# Side-chain preferences of a minibinder against an acyl-ACP thioesterase hotdog domain

The target is an acyl-ACP thioesterase N-terminal hotdog domain-containing protein from Flavobacteriaceae.

Target sequence: MITTPQIFEMELKVTSSDLDEQDHVNNVQYVQWIQDVAKGHWEDRASASQKEKFFWVVVRHEIDYKQQAFLDDLIILQTYVDEITNVTSIRHVLIKNKKNDKILAKAKTTWCLMSHDSKRPARIDENMKVLFQQKSDQ

Starting 70-residue minibinder: GTSFRAFKFLDKNGREWVRAELLIVDGDKIRSYIFQFPSDFLEIFEDYVADYPKPHVERLQELVREVLAQ

This is the structural model for those sequences.
Amino acid sequence: MITTPQIFEMELKVTSSDLDEQDHVNNVQYVQWIQDVAKGHWEDRASASQKEKFFWVVVRHEIDYKQQAFLDDLIILQTYVDEITNVTSIRHVLIKNKKNDKILAKAKTTWCLMSHDSKRPARIDENMKVLFQQKSDQ
Amino acid sequence: GTSFRAFKFLDKNGREWVRAELLIVDGDKIRSYIFQFPSDFLEIFEDYVADYPKPHVERLQELVREVLAQ
Repeated sequence: MITTPQIFEMELKVTSSDLDEQDHVNNVQYVQWIQDVAKGHWEDRASASQKEKFFWVVVRHEIDYKQQAFLDDLIILQTYVDEITNVTSIRHVLIKNKKNDKILAKAKTTWCLMSHDSKRPARIDENMKVLFQQKSDQ
Repeated sequence: GTSFRAFKFLDKNGREWVRAELLIVDGDKIRSYIFQFPSDFLEIFEDYVADYPKPHVERLQELVREVLAQ
């Protein structure tokens, strides 16, 4: 059976608070956006019960910075989950300039599932996996 | 070049974390690796750096140990 990742997108506009002293978007801001779109994806897909029981923590970012962004640029954050292990998931993030479709940054991030109750890593079961996959039969 | 840093921080709930950063600038290519883990879950960091390029692993591990000893 073919499964495909479910793609999630957000759009935002660069504000002055996103800039460094050279009027480019700060690399630290790219990291924040990567985390924002991942959390947005989780919030969009997870049930209230799942959100009460579990949360994700980022354990690793691998980020390639391709192009600069500037004040008032419209940014597309696009993400999907590719690989899931016992307690971790591999997430890909693409940060693009909406105006010209140029890639600003690419990231591969690793997230660990945590239990609110135990404060320890939790096993990713099938109910959790399906949140990040497109339904092929429906 | 290559730069390394590591530090502790507290999240909004008061839990202590360690963040370890590696920035590599190679010609026109800029790449960062950022690791974050609760300070009591060192195993997460050790597992992930085992797959990392060997020239940088020992330095990152050294910085993380210094931070945890504080």

The binder's third strand, from Ile30 to Gln36, pairs through backbone hydrogen bonds with a target strand running from Val59 to Tyr65. The binder's first helix lies against target Val59, Arg60 and Thr110, while its second strand and a loop reach target Val57 and the Lys119 to Pro121 loop. All structures and binding effects are computed, and none has been tested experimentally. Each variant is made from, and compared with, the best design so far, called the template.

1. Q36W replaces a binder glutamine that rests on target Val58 and pairs with the backbone of Val59. Predicted affinity decreases. No reliable pose emerges, so the cause is uncertain, but the indole may be too bulky for this end of the strand.

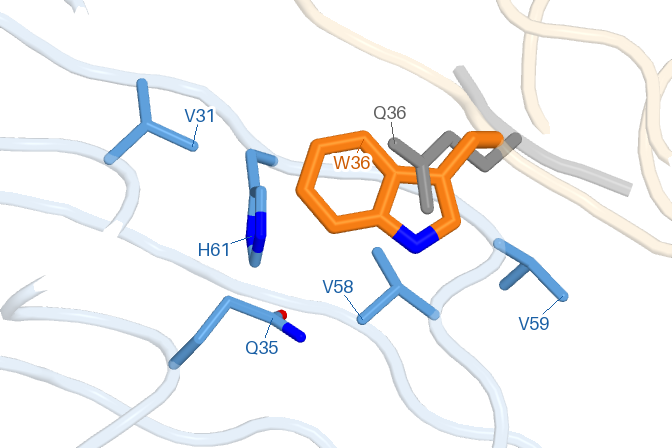
Q36W near target Val58 and Val59, with the old side chain gray, the new one orange and target residues blue. Dashes in these pictures mark polar contacts in a single prediction; the description keeps to bonds found in a majority of the models.

2. S32L+Q36W combines the same tryptophan with a mutation of binder Ser32, which pairs with the backbone of target Ile63 and hydrogen-bonds to Tyr65. The predicted loss is large, and the binder cannot be placed with confidence. Leucine may add to the tryptophan's cost because its side chain cannot form a hydrogen bond.

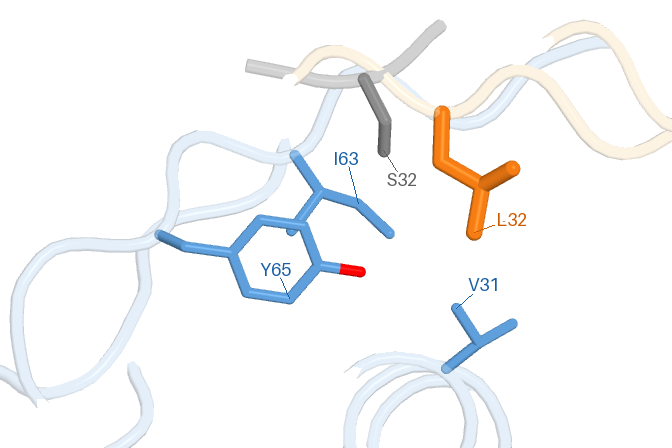
S32L with target Val31, Ile63 and Tyr65.

3. R31E+I34R alters binder Arg31, which forms salt bridges with target Glu62 and Asp64, and binder Ile34, which sits against target Val31 and His61. Predicted binding is much weaker, with no dependable pose. Glutamate probably repels the target's acids, and arginine may fit a nonpolar contact poorly, but their effects cannot be separated.

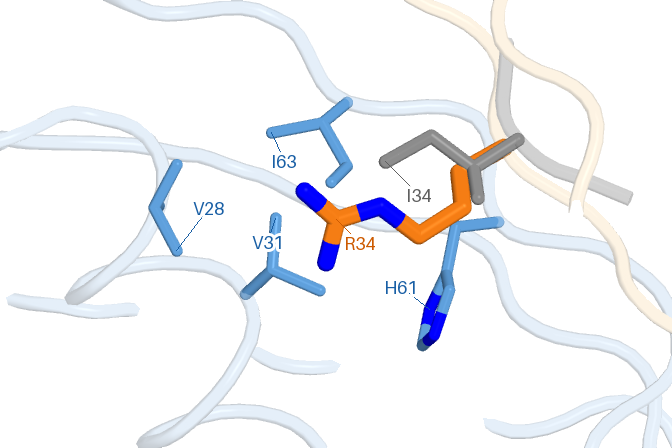
I34R laid onto the template's pose, with target Val28, Val31, His61 and Ile63.

4. Y48Q changes a tyrosine in the binder's first helix that contacts target Val59, Arg60 and Thr110. Predicted affinity increases greatly, and this variant becomes the template. Gln48 keeps those neighbors and hydrogen-bonds to Arg60 through both side chain and backbone, suggesting that a slim amide suits the arginine better than a ring does.

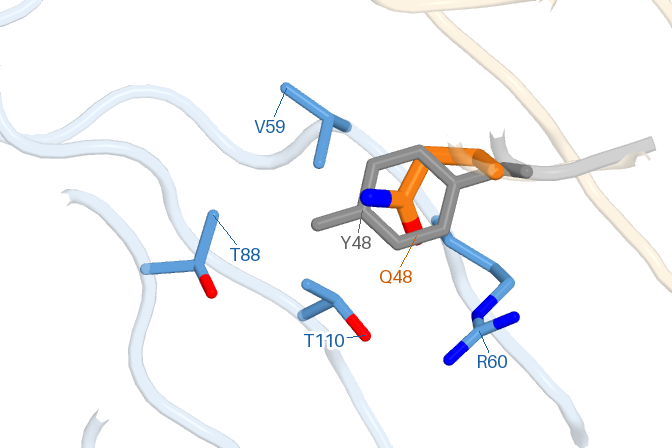
Y48Q with target Val59, Arg60, Thr88 and Thr110.

5. R31E+I34L reverses the binder charge facing target Glu62 and Asp64 and puts leucine in place of the isoleucine against target Val31 and His61. The pair is computed to be strongly unfavorable, and its placement is uncertain. Since leucine stays nonpolar, charge repulsion is the likelier cause, although altered branching could contribute.

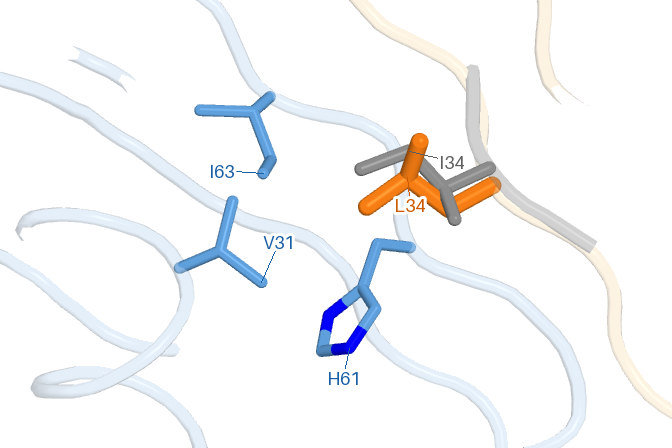
I34L with target Val31, His61 and Ile63.

6. F35M exchanges the binder ring lying against target Arg60 for a flexible chain. A large predicted loss follows. Met35 still touches Arg60, and binder Gln36 regains contact with target Val58, so the contacts do not explain the result. An aromatic face may support arginine's flat, charged group better than methionine can.

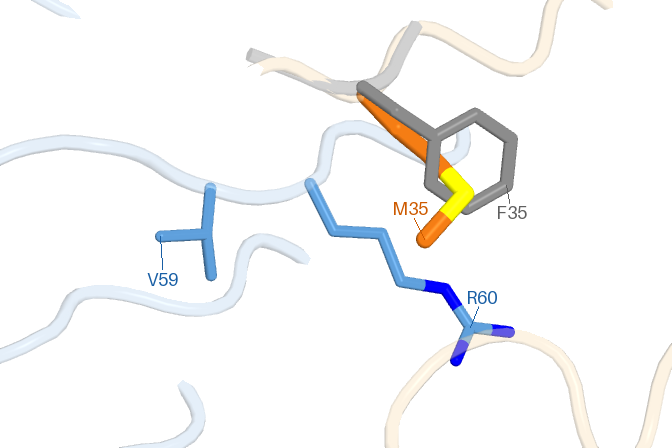
F35M with target Val59 and Arg60.

7. S32E puts a longer, acidic residue at the binder position bonded to target Ile63 and Tyr65. Predicted affinity is essentially unchanged, and the template keeps serine. Glu32 preserves the backbone pairing, as well as the hydrogen bond and packing with Tyr65, which probably makes the exchange even.

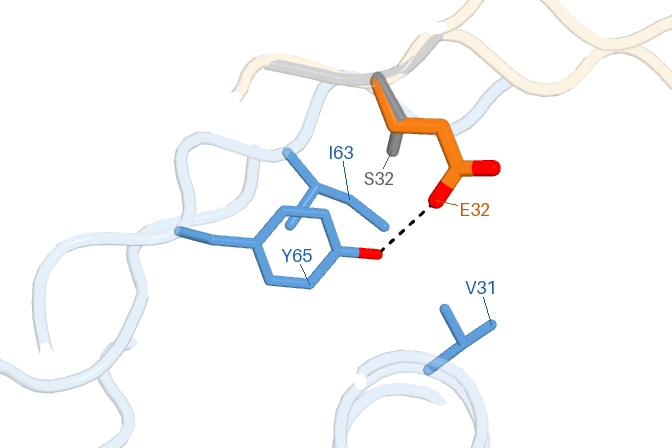
S32E with target Val31, Ile63 and Tyr65.

8. W17F shrinks the aromatic residue on the binder's second strand that covers target Val57. The mutation is predicted to strengthen binding and is carried forward. Phe17 meets the same valine. The smaller ring may fit it more comfortably, though no new contact accounts for the gain.

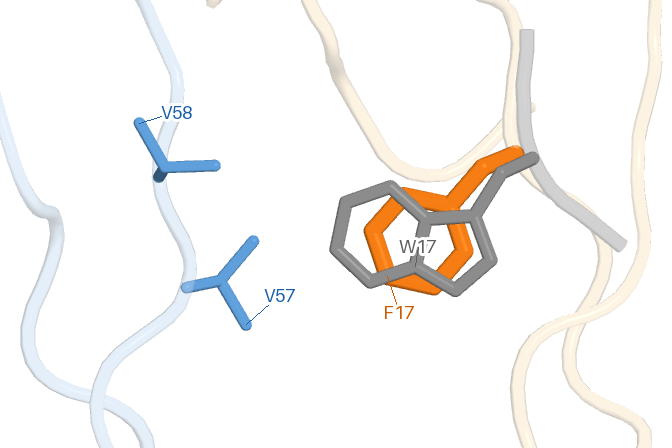
W17F with target Val57 and Val58.

9. Q36I replaces binder Gln36, whose contact in this template is its backbone bond to target Val59. Predicted binding is weaker, so glutamine stays. Ile36 retains that bond, leaving the loss unexplained. Together with Q36W, it suggests that bulky nonpolar groups suit this position poorly.

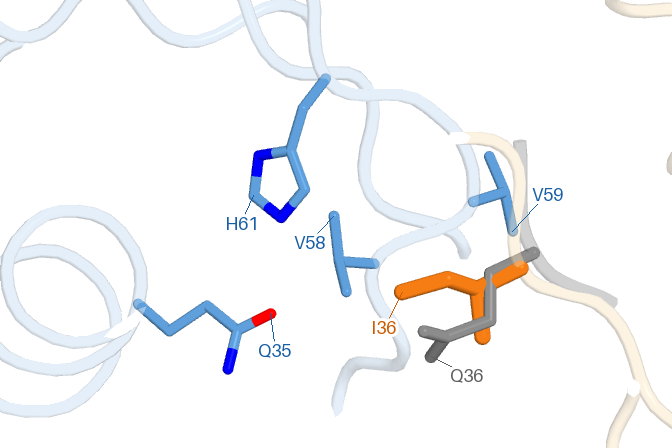
Q36I with target Gln35, Val58, Val59 and His61.

10. S32E+F41I revisits the binder serine beside target Ile63 and Tyr65 and changes a loop phenylalanine resting on target Arg120 and Pro121. The result is a predicted gain, and both mutations enter the template. Glu32 keeps serine's contacts, while Ile41 only grazes target Met114 and Lys119 to Pro121. Binder Gln48 picks up contact with target Thr110, and binder Tyr52 loses a hydrogen bond to target Glu62. The earlier neutrality of S32E points toward F41I, but that template differed, and the contacts offer no clear reason.

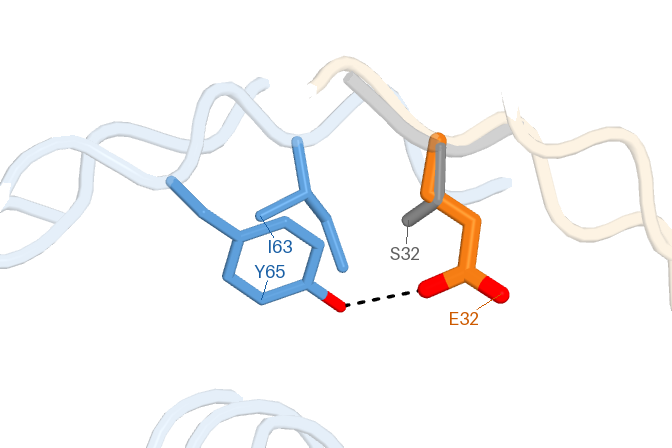
S32E with target Ile63 and Tyr65.

11. R31D+E32V removes the binder arginine bridging target Glu62 and Asp64 and the glutamate hydrogen-bonded to target Tyr65. Predicted affinity decreases sharply. Asp31 brings negative charge close to Asp64, and Val32 still touches Tyr65 but loses the hydrogen bond. Either change could be responsible, and renewed contacts of binder Gln36 with target Val58 and binder Tyr52 with Glu62 evidently do not compensate.

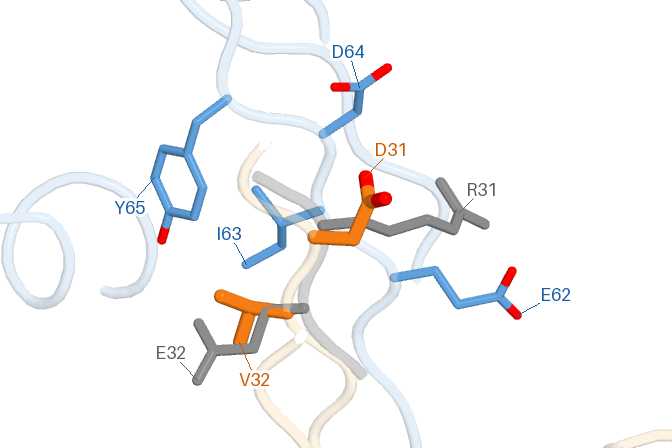
R31D+E32V with target Glu62, Ile63, Asp64 and Tyr65.

12. Y33F takes the hydroxyl off the binder ring that lies against target Glu62. Predicted binding hardly moves, and tyrosine is retained. Phe33 makes the same contact, so the hydroxyl appears dispensable.

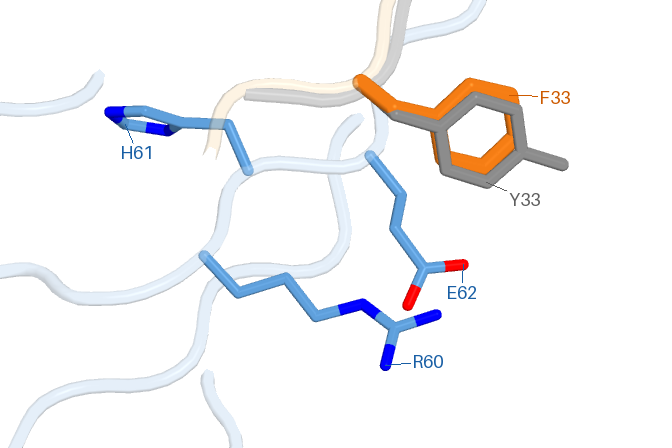
Y33F with target Arg60, His61 and Glu62.

13. F35W enlarges the binder ring beside target Arg60. The mutation is computed to be roughly neutral and is not adopted. Trp35 also rests on Arg60. Set beside the methionine variant, this suggests that aromatic character matters more here than ring size.

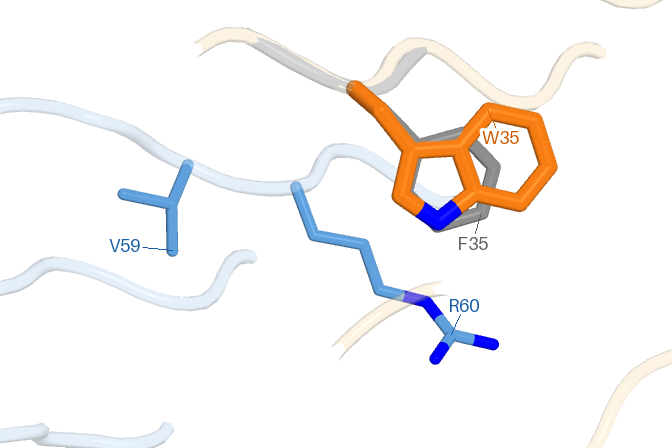
F35W with target Val59 and Arg60.

14. E32D+I34S shortens the binder acid next to target Tyr65 and substitutes serine for the isoleucine against target Val31 and His61. The combination is predicted to weaken binding greatly. Asp32 keeps glutamate's contacts, whereas Ser34 holds only the backbone bond to His61, and binder Arg31 loses its salt bridge to target Glu62. Lost nonpolar packing is a plausible cause, although neither mutation is tested alone.

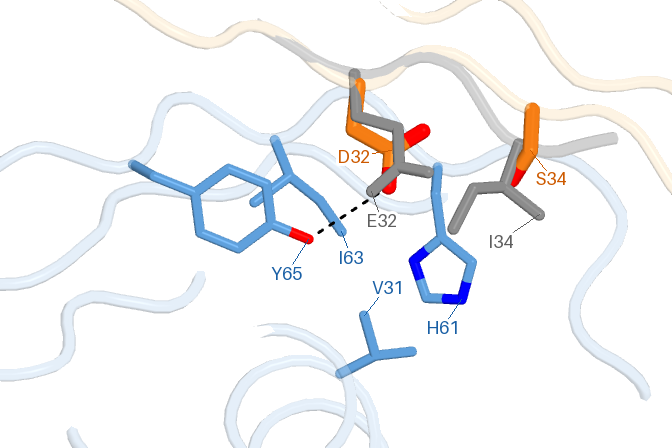
E32D+I34S with target Val31, His61, Ile63 and Tyr65.

15. Y52E changes a binder loop tyrosine that only brushes target Arg60. There is no appreciable predicted gain or loss, and the template stands. Glu52 forms a salt bridge with Arg60 but also approaches target Glu62, so attraction and repulsion may cancel.

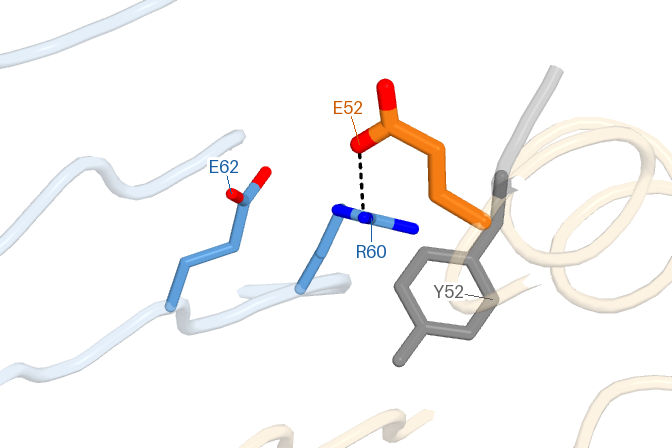
Y52E with target Arg60 and Glu62.

16. I30E replaces the binder isoleucine that leans on target Tyr65 and pairs with its backbone. Predicted affinity stays about level, and isoleucine remains. Glu30 keeps these contacts and adds a hydrogen bond to target Asn27. Elsewhere, binder Gln36 gains contact with target Val58 as binder Gln48 leaves target Thr110. The new bond may merely repay the cost of drawing a carboxylate away from water.

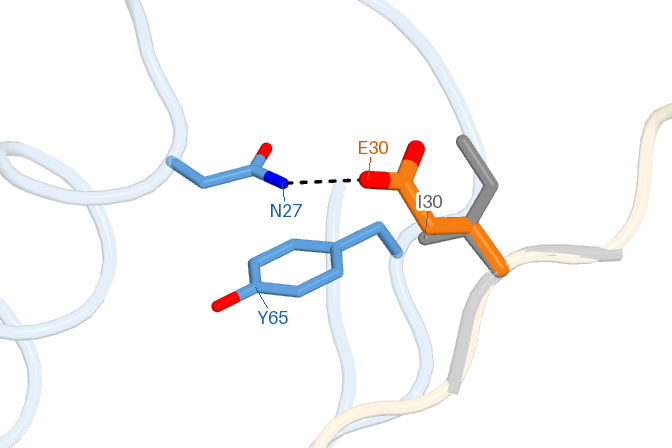
I30E with target Asn27 and Tyr65.

The best design overall is variant 10, which carries W17F+S32E+F41I+Y48Q. Its interface is modeled with confidence, and its predicted binding is much stronger than that of the starting design.

Final sequence: GTSFRAFKFLDKNGREFVRAELLIVDGDKIREYIFQFPSDILEIFEDQVADYPKPHVERLQELVREVLAQ

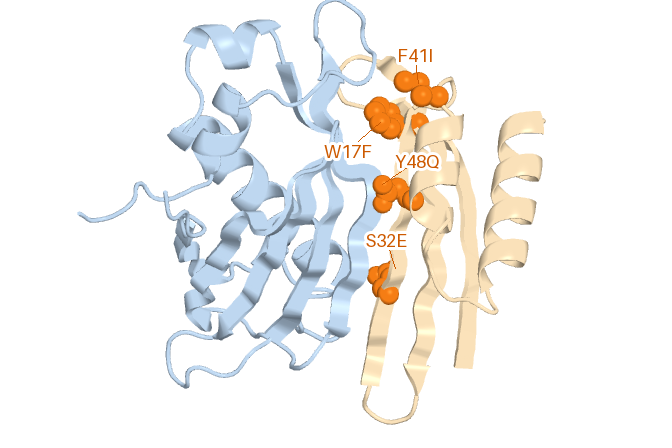
The final complex, with the target pale blue, the binder pale orange and side chains that differ from the start as orange spheres.

The predictions favor a binder that pairs a strand with target Val59 to Tyr65 and complements the side chains along it. The core appears to be arginine at binder position 31, facing target Glu62 and Asp64; isoleucine at 34, against target Val31 and His61; and an aromatic ring at 35, on target Arg60. Around this strand, they favor glutamine at 48 to hydrogen-bond with Arg60, phenylalanine at 17 over target Val57 and, less certainly, isoleucine at 41.

Binder position 32 accepts serine or glutamate, both able to hydrogen-bond with target Tyr65, while 30 and 52 tolerate glutamate and 33 tolerates phenylalanine. The models argue against methionine at 35 and bulky nonpolar residues at 36. On the evidence of paired mutations only, they also disfavor an acid at 31, a nonpolar residue at 32 and replacement of the isoleucine at 34.